Engineer: This site on a lipocalin family protein from Hymenobacter mixes exposed strand backbone, acidic side chains and hydrophobic patches. How can a 76-residue minibinder satisfy all three?

The target is MAKSWKMTAVTEKEGSEPAKDIYTDEPACLRDNVYQFQADGVFMMDEGTTRCDQAHPQTRTGTWAQSNSGTMLTATINLSTQPGVEASMEMRGTIESVSATRLVLVDKEATAGVATETRMTFTAQ

The starting binder is GRYYFKFLNVDRNFIKEALFRAIGYDEELEVIFEVLYDREEGTLTVTIRDPKGKMTPKDAIDLAKRILDRLKELNQ

In silico complex, binder last:
Amino acid sequence: MAKSWKMTAVTEKEGSEPAKDIYTDEPACLRDNVYQFQADGVFMMDEGTTRCDQAHPQTRTGTWAQSNSGTMLTATINLSTQPGVEASMEMRGTIESVSATRLVLVDKEATAGVATETRMTFTAQ
Amino acid sequence: GRYYFKFLNVDRNFIKEALFRAIGYDEELEVIFEVLYDREEGTLTVTIRDPKGKMTPKDAIDLAKRILDRLKELNQ
């Protein structure tokens, strides 16, 4: 978990429809981000060699934790805004698999009776 | 992805109910949003689900700033 991870695939499935690749449609600046789940509960996101906004920090930090008997992973990063609003980003999913080189998180949600599944694949750096 | 915005010091007359909750979908942004207003705390919380992964952190920060500016206008 404390390794550096790069997201290398993302798919989305709605209901019984086939899963669709949504990774190649993400902005290029999001596709070279590097993520760490540090042992002390610190979550780090480094924007890699390209940033979506040069005015924003190269590295963002937050927290991560496992729940549901260690099968669910949640990571939260606070976003810099202005006084009067607190903003954050959350990455969450069930750990489908983890190895020395690969991590797969699956986020399942049901809204208004529609099941949505997002599968995120990370490769160890 | 998921984004959470918590707007502070929202006018207690913004919505008459002690708690207000609404869920919707924005076709332009292709996101599902949930709004929760807590009159006692004076806060408005917006939760955004971005299942297609199109909203960047910059987009989210810009949206939060726009919503904050609008809330300030309504408090005048």
């Amino acid at each position: 978990m404390a390794k550096s991870w790069k997201m290398t695939a993302v798919t989305e499935k709605e209901g019984s429809e086939p899963a669709k690749d949504i990774y190649t449609d993400e902005p290029a600046c999001l596709r070279d981000n590097v993520y760490q789940f540090q042992a002390d509960g610190v979550f780090m996101m480094d924007e890699g060699t390209t940033r979506c906004d040069q005015a924003h920090p190269q590295t963002r930090t937050g927290t991560w934790a496992q729940s549901n008997s260690g099968t669910m992973l949640t990571a939260t990063i606070n976003l810099s805004t202005q006084p009067g609003v607190e903003a954050s980003m959350e990455m969450r999913g069930t750990i489908e698999s983890v190895s020395a080189t690969r991590l797969v998180l699956v986020d399942k949600e049901a809204t208004a009776g529609v099941a949505t599944e997002t599968r995120m694949t990370f490769t160890a750096q | 992805g998921r984004y959470y915005f918590k707007f502070l010091n929202v006018d207690r007359n913004f919505i008459k109910e002690a708690l207000f909750r609404a869920i919707g979908y924005d076709e332009e942004l292709e996101v599902i949003f949930e709004v929760l207003y807590d009159r006692e705390e004076g806060t408005l919380t917006v939760t955004i689900r971005d299942p297609k992964g199109k909203m960047t952190p910059k987009d989210a920060i810009d949206l939060a700033k726009r919503i904050l500016d609008r809330l300030k206008e309504l408090n005048q």

Analyst: It begins by pairing its first strand with the target strand running from Glu86 to Glu90. Every structure and binding effect here comes from computation, not measurement. Each trial makes swaps in the binder and is compared with the reference, the best design so far.

Engineer: How would tyrosine 4 to threonine, lysine 6 to asparagine, lysine 58 to tyrosine and alanine 60 to serine change engagement?

Analyst: Predicted engagement weakens greatly, and no reliable pose emerges. Binder Tyr4 and Lys6 had paired with the target strand, while Lys58 on the second helix lay against target Asp53 and His56. No single swap can be blamed.

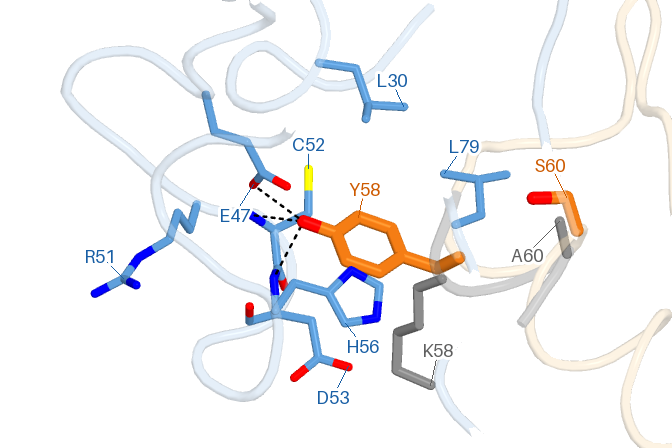
Lysine 58 to tyrosine and alanine 60 to serine near target Asp53, His56 and Leu79, with old side chains gray, new ones orange and target residues blue. Only one of the repeated predictions is pictured each time, with dashes for its possible hydrogen bonds; the text counts only contacts that most of the models share.

Engineer: What is the net effect of lysine 6 to leucine?

Analyst: A predicted loss. Leucine keeps the backbone hydrogen bond to target Glu86 and adds packing there, but binder Thr56 and Lys58 lose their contacts. Removing a positive charge near a glutamate may also cost something.

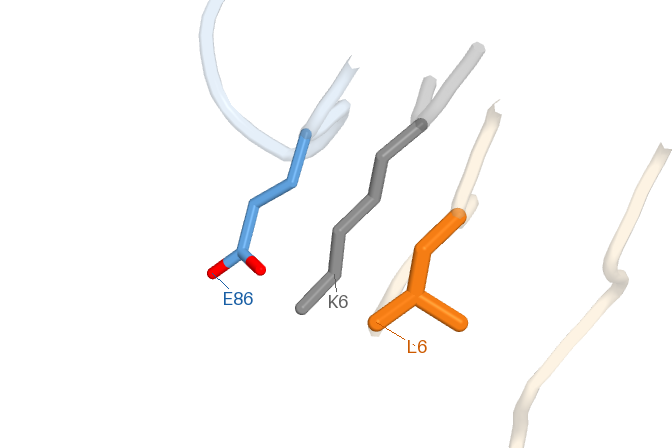
Lysine 6 to leucine beside target Glu86.

Engineer: Is binding better or worse with arginine 2 to tyrosine and phenylalanine 7 to tryptophan?

Analyst: Far worse in the prediction, with no trustworthy placement. On the first strand, binder Arg2 had formed salt bridges with target Asp107 and Glu109, and Phe7 had covered target Val85. Lost charge or added bulk could be responsible.

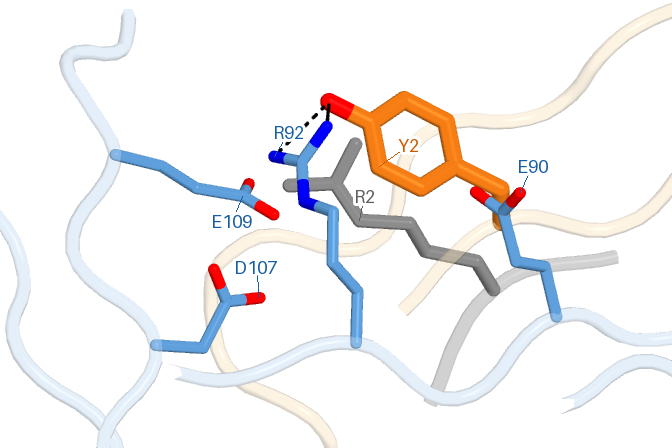
Arginine 2 to tyrosine near target Glu90, Arg92, Asp107 and Glu109.

Engineer: How would lysine 6 to tyrosine with lysine 65 to serine affect engagement?

Analyst: Predicted engagement is about unchanged, so the reference stays. Tyrosine retains the backbone bond and rests on target Glu86, while binder Leu8 loses its packing there. Position 65 only grazes target Gln82 either way.

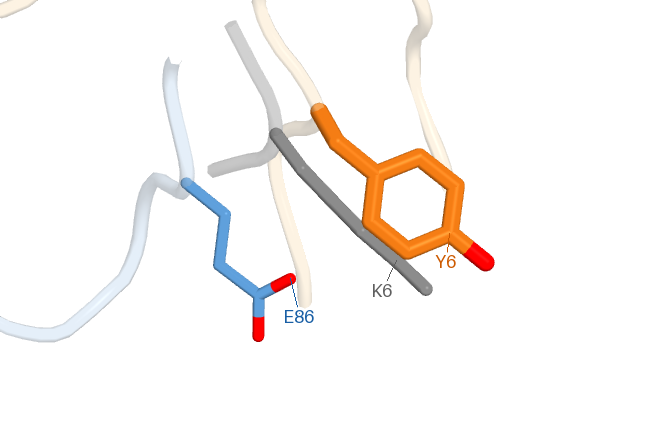
Lysine 6 to tyrosine beside target Glu86.

Engineer: What is the net effect of tyrosine 4 to glutamate and phenylalanine 5 to tryptophan?

Analyst: A large predicted loss, leaving the pose uncertain. Binder Tyr4 had hydrogen-bonded to target Glu90, which a glutamate might repel. Tryptophan may also be too large where Phe5 met target Ala87.

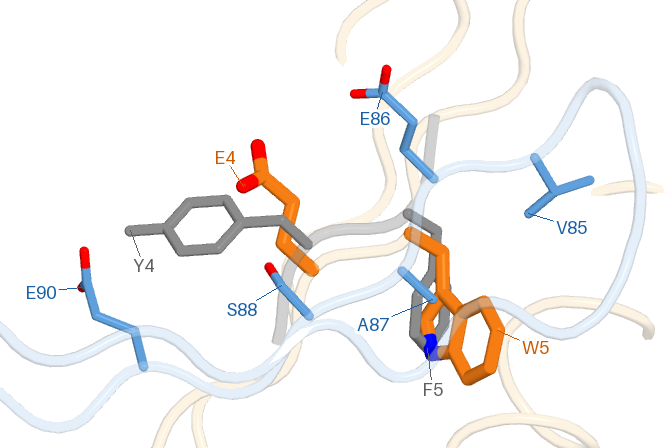
Tyrosine 4 to glutamate and phenylalanine 5 to tryptophan near target Ala87, Ser88 and Glu90.

Engineer: Do phenylalanine 5 to valine and arginine 49 to histidine leave binding better or worse?

Analyst: Better, as modelled, and both carry forward. Valine only brushes target Ala87, and histidine on the third strand gives up arginine's hydrogen bond to target Thr111. However, binder Pro57 and Ile61 gain packing on target Leu79 and Ala87, so smaller residues may let the helix settle differently.

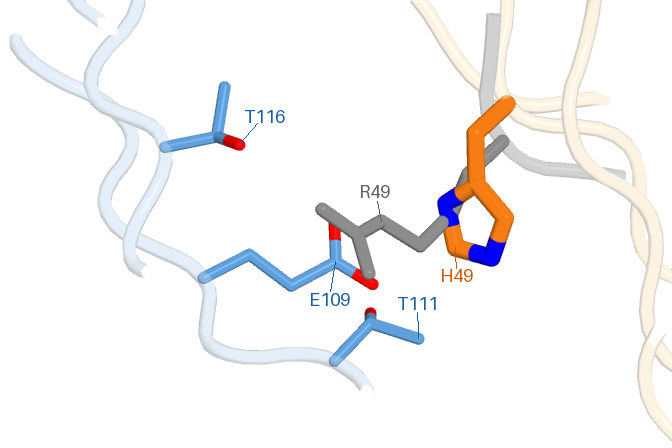
Arginine 49 to histidine near target Glu109, Thr111 and Thr116.

Engineer: What happens to engagement with arginine 2 to lysine and lysine 6 to tyrosine?

Analyst: It is predicted to weaken. Lysine keeps the salt bridge to target Glu109 but loses those to Glu90 and Asp107, while tyrosine again rests on target Glu86. Arginine's broad charged tip probably spans the acids better, though neither swap is isolated.

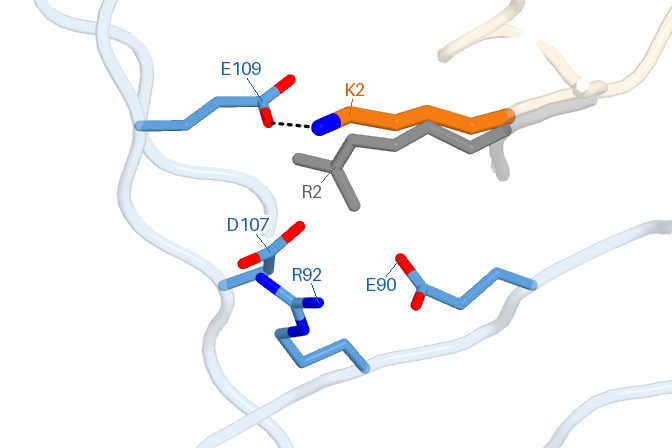
Arginine 2 to lysine near target Glu90, Asp107 and Glu109.

Engineer: What is the net effect of glycine 1 to methionine, lysine 6 to arginine, leucine 8 to lysine and lysine 16 to serine?

Analyst: A predicted gain, making this the reference. Methionine reaches target Met89 and Met91, adding hydrophobic contact that glycine lacked. Binder Arg6 keeps the backbone pairing, Lys8 loosens from target Gly84, and Ser16 on the first helix makes no lasting contact. The credit belongs to the set.

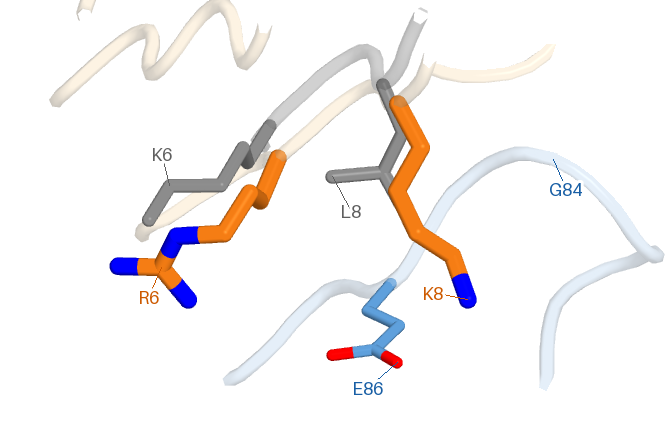
Lysine 6 to arginine and leucine 8 to lysine near target Gly84 and Glu86.

Engineer: Is arginine 2 to aspartate better or worse?

Analyst: Worse, by prediction. Aspartate gains a salt bridge to target Arg92, but places negative charge near target Glu90 and Glu109, where arginine was attracted. The acids appear to matter more than that neighbouring arginine.

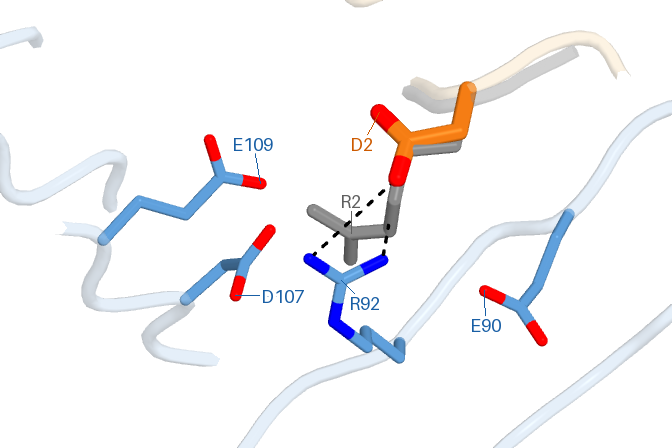
Arginine 2 to aspartate near target Glu90, Arg92 and Glu109.

Engineer: How would tyrosine 3 to phenylalanine, arginine 6 to lysine, histidine 49 to arginine and lysine 65 to aspartate change engagement?

Analyst: Modelled engagement weakens, and the binder shifts. Phenylalanine trades target Leu79 for Met91, and position 6 pairs with target Ser88 instead of Glu86. Binder Arg49 and Asp65 form salt bridges with target Glu109 and Arg60, apparently too little to offset the altered strand pairing.

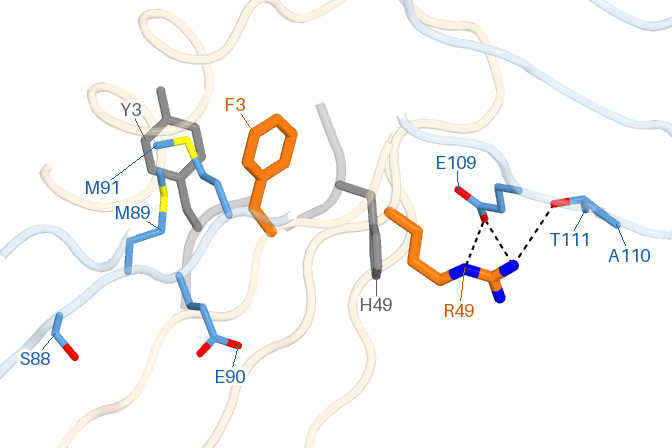
Histidine 49 to arginine and tyrosine 3 to phenylalanine near target Met89, Met91, Glu109 and Thr111.

Engineer: What is the net effect of tyrosine 4 to tryptophan?

Analyst: A computed loss. The backbone bond to target Ser88 survives, but the hydrogen bond and packing with target Glu90 disappear. That suggests tyrosine's hydroxyl and shape matter beyond simply being aromatic.

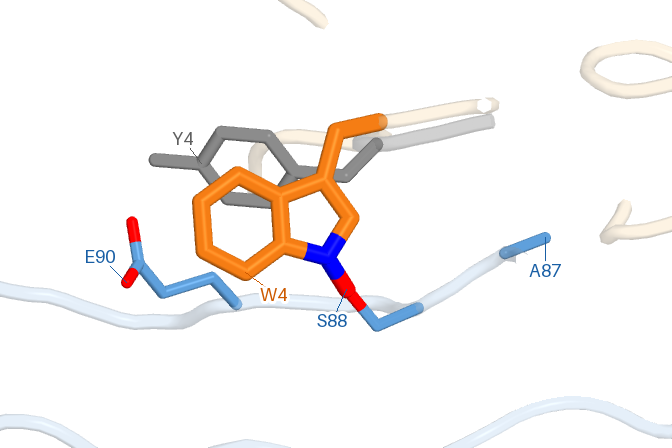
Tyrosine 4 to tryptophan near target Ser88 and Glu90.

Engineer: Does leucine 68 to glutamine leave binding better or worse?

Analyst: Neither; predicted binding is about equal, and leucine stays. From the second helix, glutamine preserves the packing on target Gln82 and Val85 and adds hydrogen bonds to Gln82 and the Pro83 backbone. These may merely replace bonds to water.

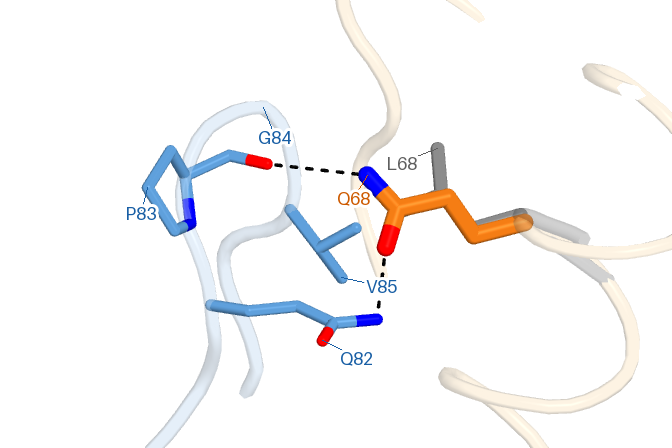
Leucine 68 to glutamine near target Gln82, Pro83 and Val85.

Engineer: How would glycine 53 to histidine change engagement?

Analyst: It greatly strengthens predicted engagement and joins the reference. This loop glycine hardly reached target Glu26 and Pro27. Histidine nestles against target Met7, Val10, Thr118 and Met120 and hydrogen-bonds to Glu26. Its ring seems to fill a vacant, largely hydrophobic space while satisfying an acid.

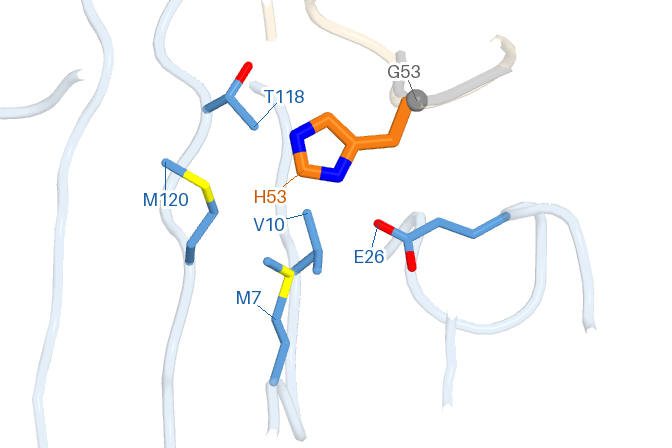
Glycine 53 to histidine among target Met7, Val10, Glu26, Thr118 and Met120.

Engineer: What is the net effect of arginine 6 to tyrosine, lysine 54 to glutamine, alanine 64 to lysine and leucine 68 to valine?

Analyst: A large predicted loss, without a dependable pose. Tyrosine at position 6 was tolerated in one earlier combination. Binder Ala64 and Leu68 faced target Val85, so crowding or lost packing there is plausible. Loop residue Lys54 had little contact.

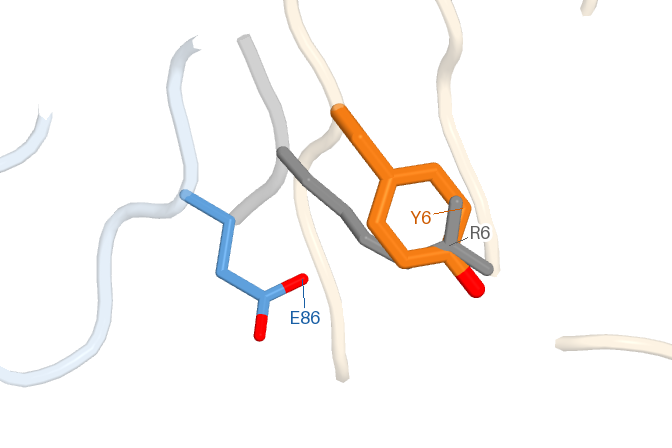
Arginine 6 to tyrosine beside target Glu86.

Engineer: Is valine 5 to lysine better or worse?

Analyst: Far worse, as computed. Valine sat lightly against target Val85 and Ala87, whereas lysine finds no stable partner. The binder moves, and its Leu44 pairs with the target strand. A long, charged side chain probably suits this nonpolar spot poorly.

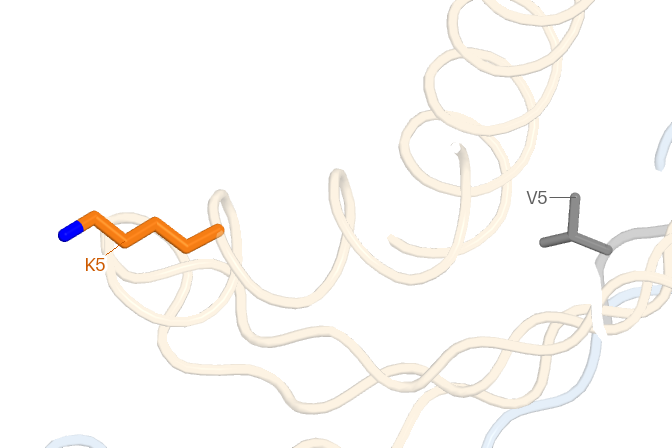
Valine 5 to lysine, with the old binder laid onto the new pose and no target residue close enough to draw.

Engineer: How does engagement respond to arginine 2 to glutamine, tyrosine 4 to glutamate, proline 57 to glutamate and alanine 64 to aspartate?

Analyst: It weakens sharply in the prediction, with no credible pose. Binder Arg2 and Tyr4 had engaged the target's acids, while Pro57 and Ala64 faced target Leu79 and Val85. Negative charge plausibly suits neither environment.

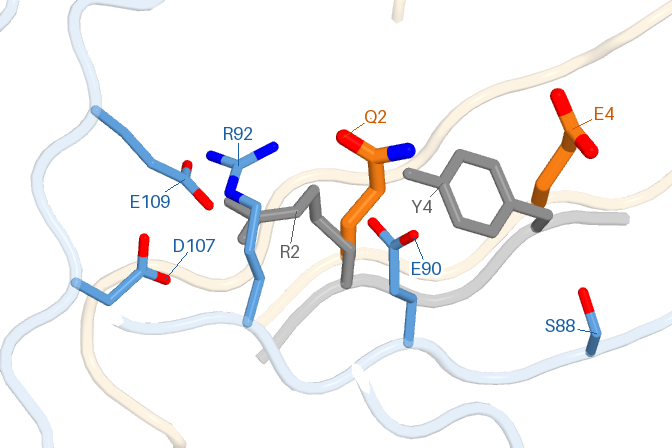
Arginine 2 to glutamine and tyrosine 4 to glutamate near target Glu90, Asp107 and Glu109.

Engineer: What is the net effect of lysine 52 to glutamine?

Analyst: Essentially none is predicted, so lysine stays in this loop. The salt bridge to target Glu14 becomes a hydrogen bond, and packing on target Glu12 persists. Relief of repulsion from target Lys20 may balance the lost attraction.

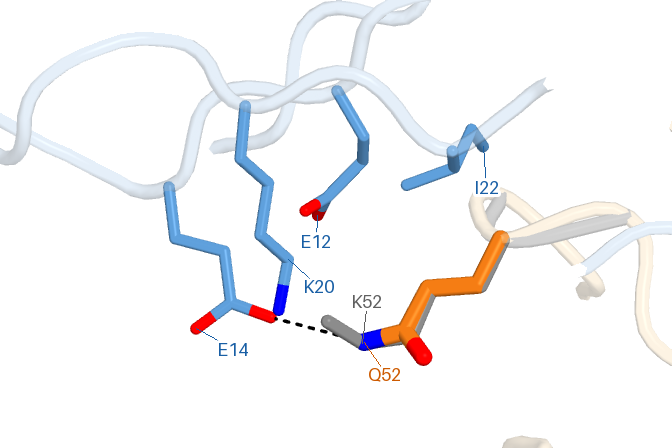
Lysine 52 to glutamine near target Glu12, Glu14 and Lys20.

Engineer: Is binding better or worse with valine 5 to leucine, histidine 49 to glutamine, histidine 53 to glutamate and lysine 54 to asparagine?

Analyst: Far worse, as modelled. Leucine meets target Ala87 and asparagine skims target Glu26, but glutamine loses the hold on target Glu109 and Thr111. Glutamate abandons all of binder His53's contacts, a likely contributor given that histidine's earlier effect.

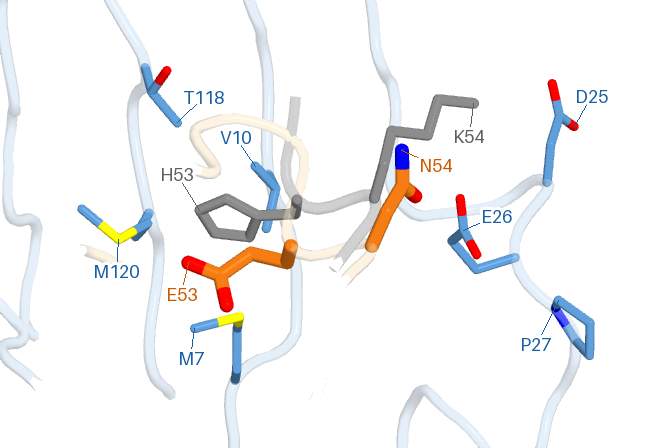
Histidine 53 to glutamate and lysine 54 to asparagine near target Met7, Val10, Glu26 and Met120.

Engineer: How would arginine 2 to phenylalanine, arginine 6 to alanine, phenylalanine 7 to tryptophan and proline 51 to serine change engagement?

Analyst: Predicted engagement falls steeply, and the placement becomes unreliable. Phenylalanine cannot make binder Arg2's salt bridges, and serine may loosen the loop where Pro51's backbone bonded to target Thr118. The swaps' separate effects are unknown.

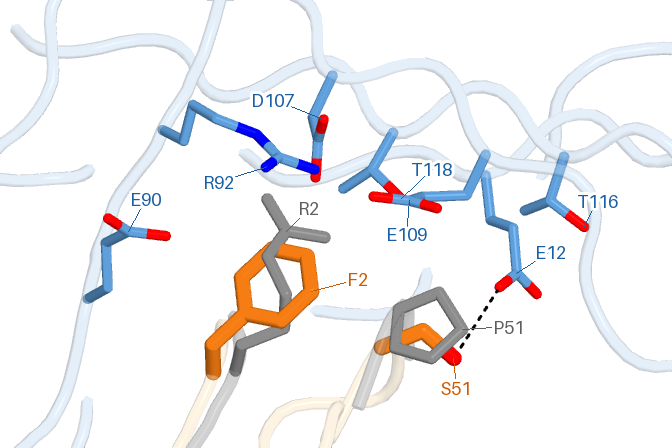
Arginine 2 to phenylalanine and proline 51 to serine near target Glu90, Asp107, Glu109 and Thr118.

Engineer: Which design comes out best overall?

Analyst: The one carrying Met1, Val5, Arg6, Lys8, Ser16, His49 and His53. It is predicted to bind far better than the start, with a confidently modelled interface.

Its sequence is MRYYVRFKNVDRNFISEALFRAIGYDEELEVIFEVLYDREEGTLTVTIHDPKHKMTPKDAIDLAKRILDRLKELNQ

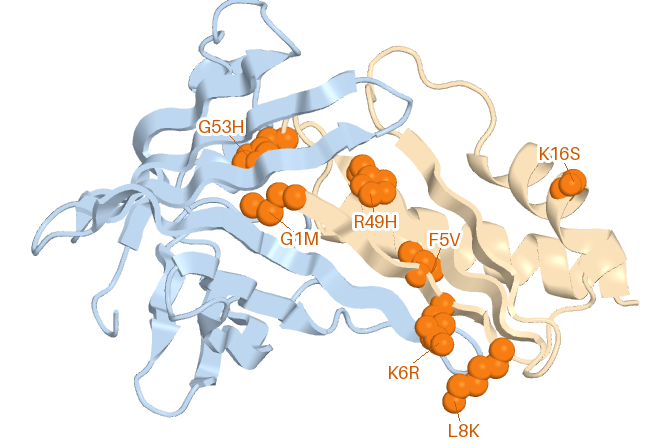
The whole final complex, with the target pale blue, the binder pale orange and side chains that differ from the start as orange spheres.

Engineer: What does this target want from a binder?

Analyst: The predictions favor a first strand paired along target Glu86, Ser88 and Glu90, with binder Arg2 spanning the acids and Tyr4 bonding to Glu90. They also favor histidine at binder position 53, packing near target Met7 and Met120 while bonding to Glu26. Those positions have the clearest support from single swaps.

The favored design also has Met1, Tyr3 and Phe7 covering the target's hydrophobic patches, compact Val5, basic residues at 6 and 8 near target Glu86, and His49 against target Glu109 and Thr111. Binder positions 52 and 68 tolerate glutamine. The predictions argue against negative charge at position 2, tryptophan at 4, lysine at 5 and leucine at 6, and, less certainly, against acids at 4 and 53 or changes that displace the paired strand.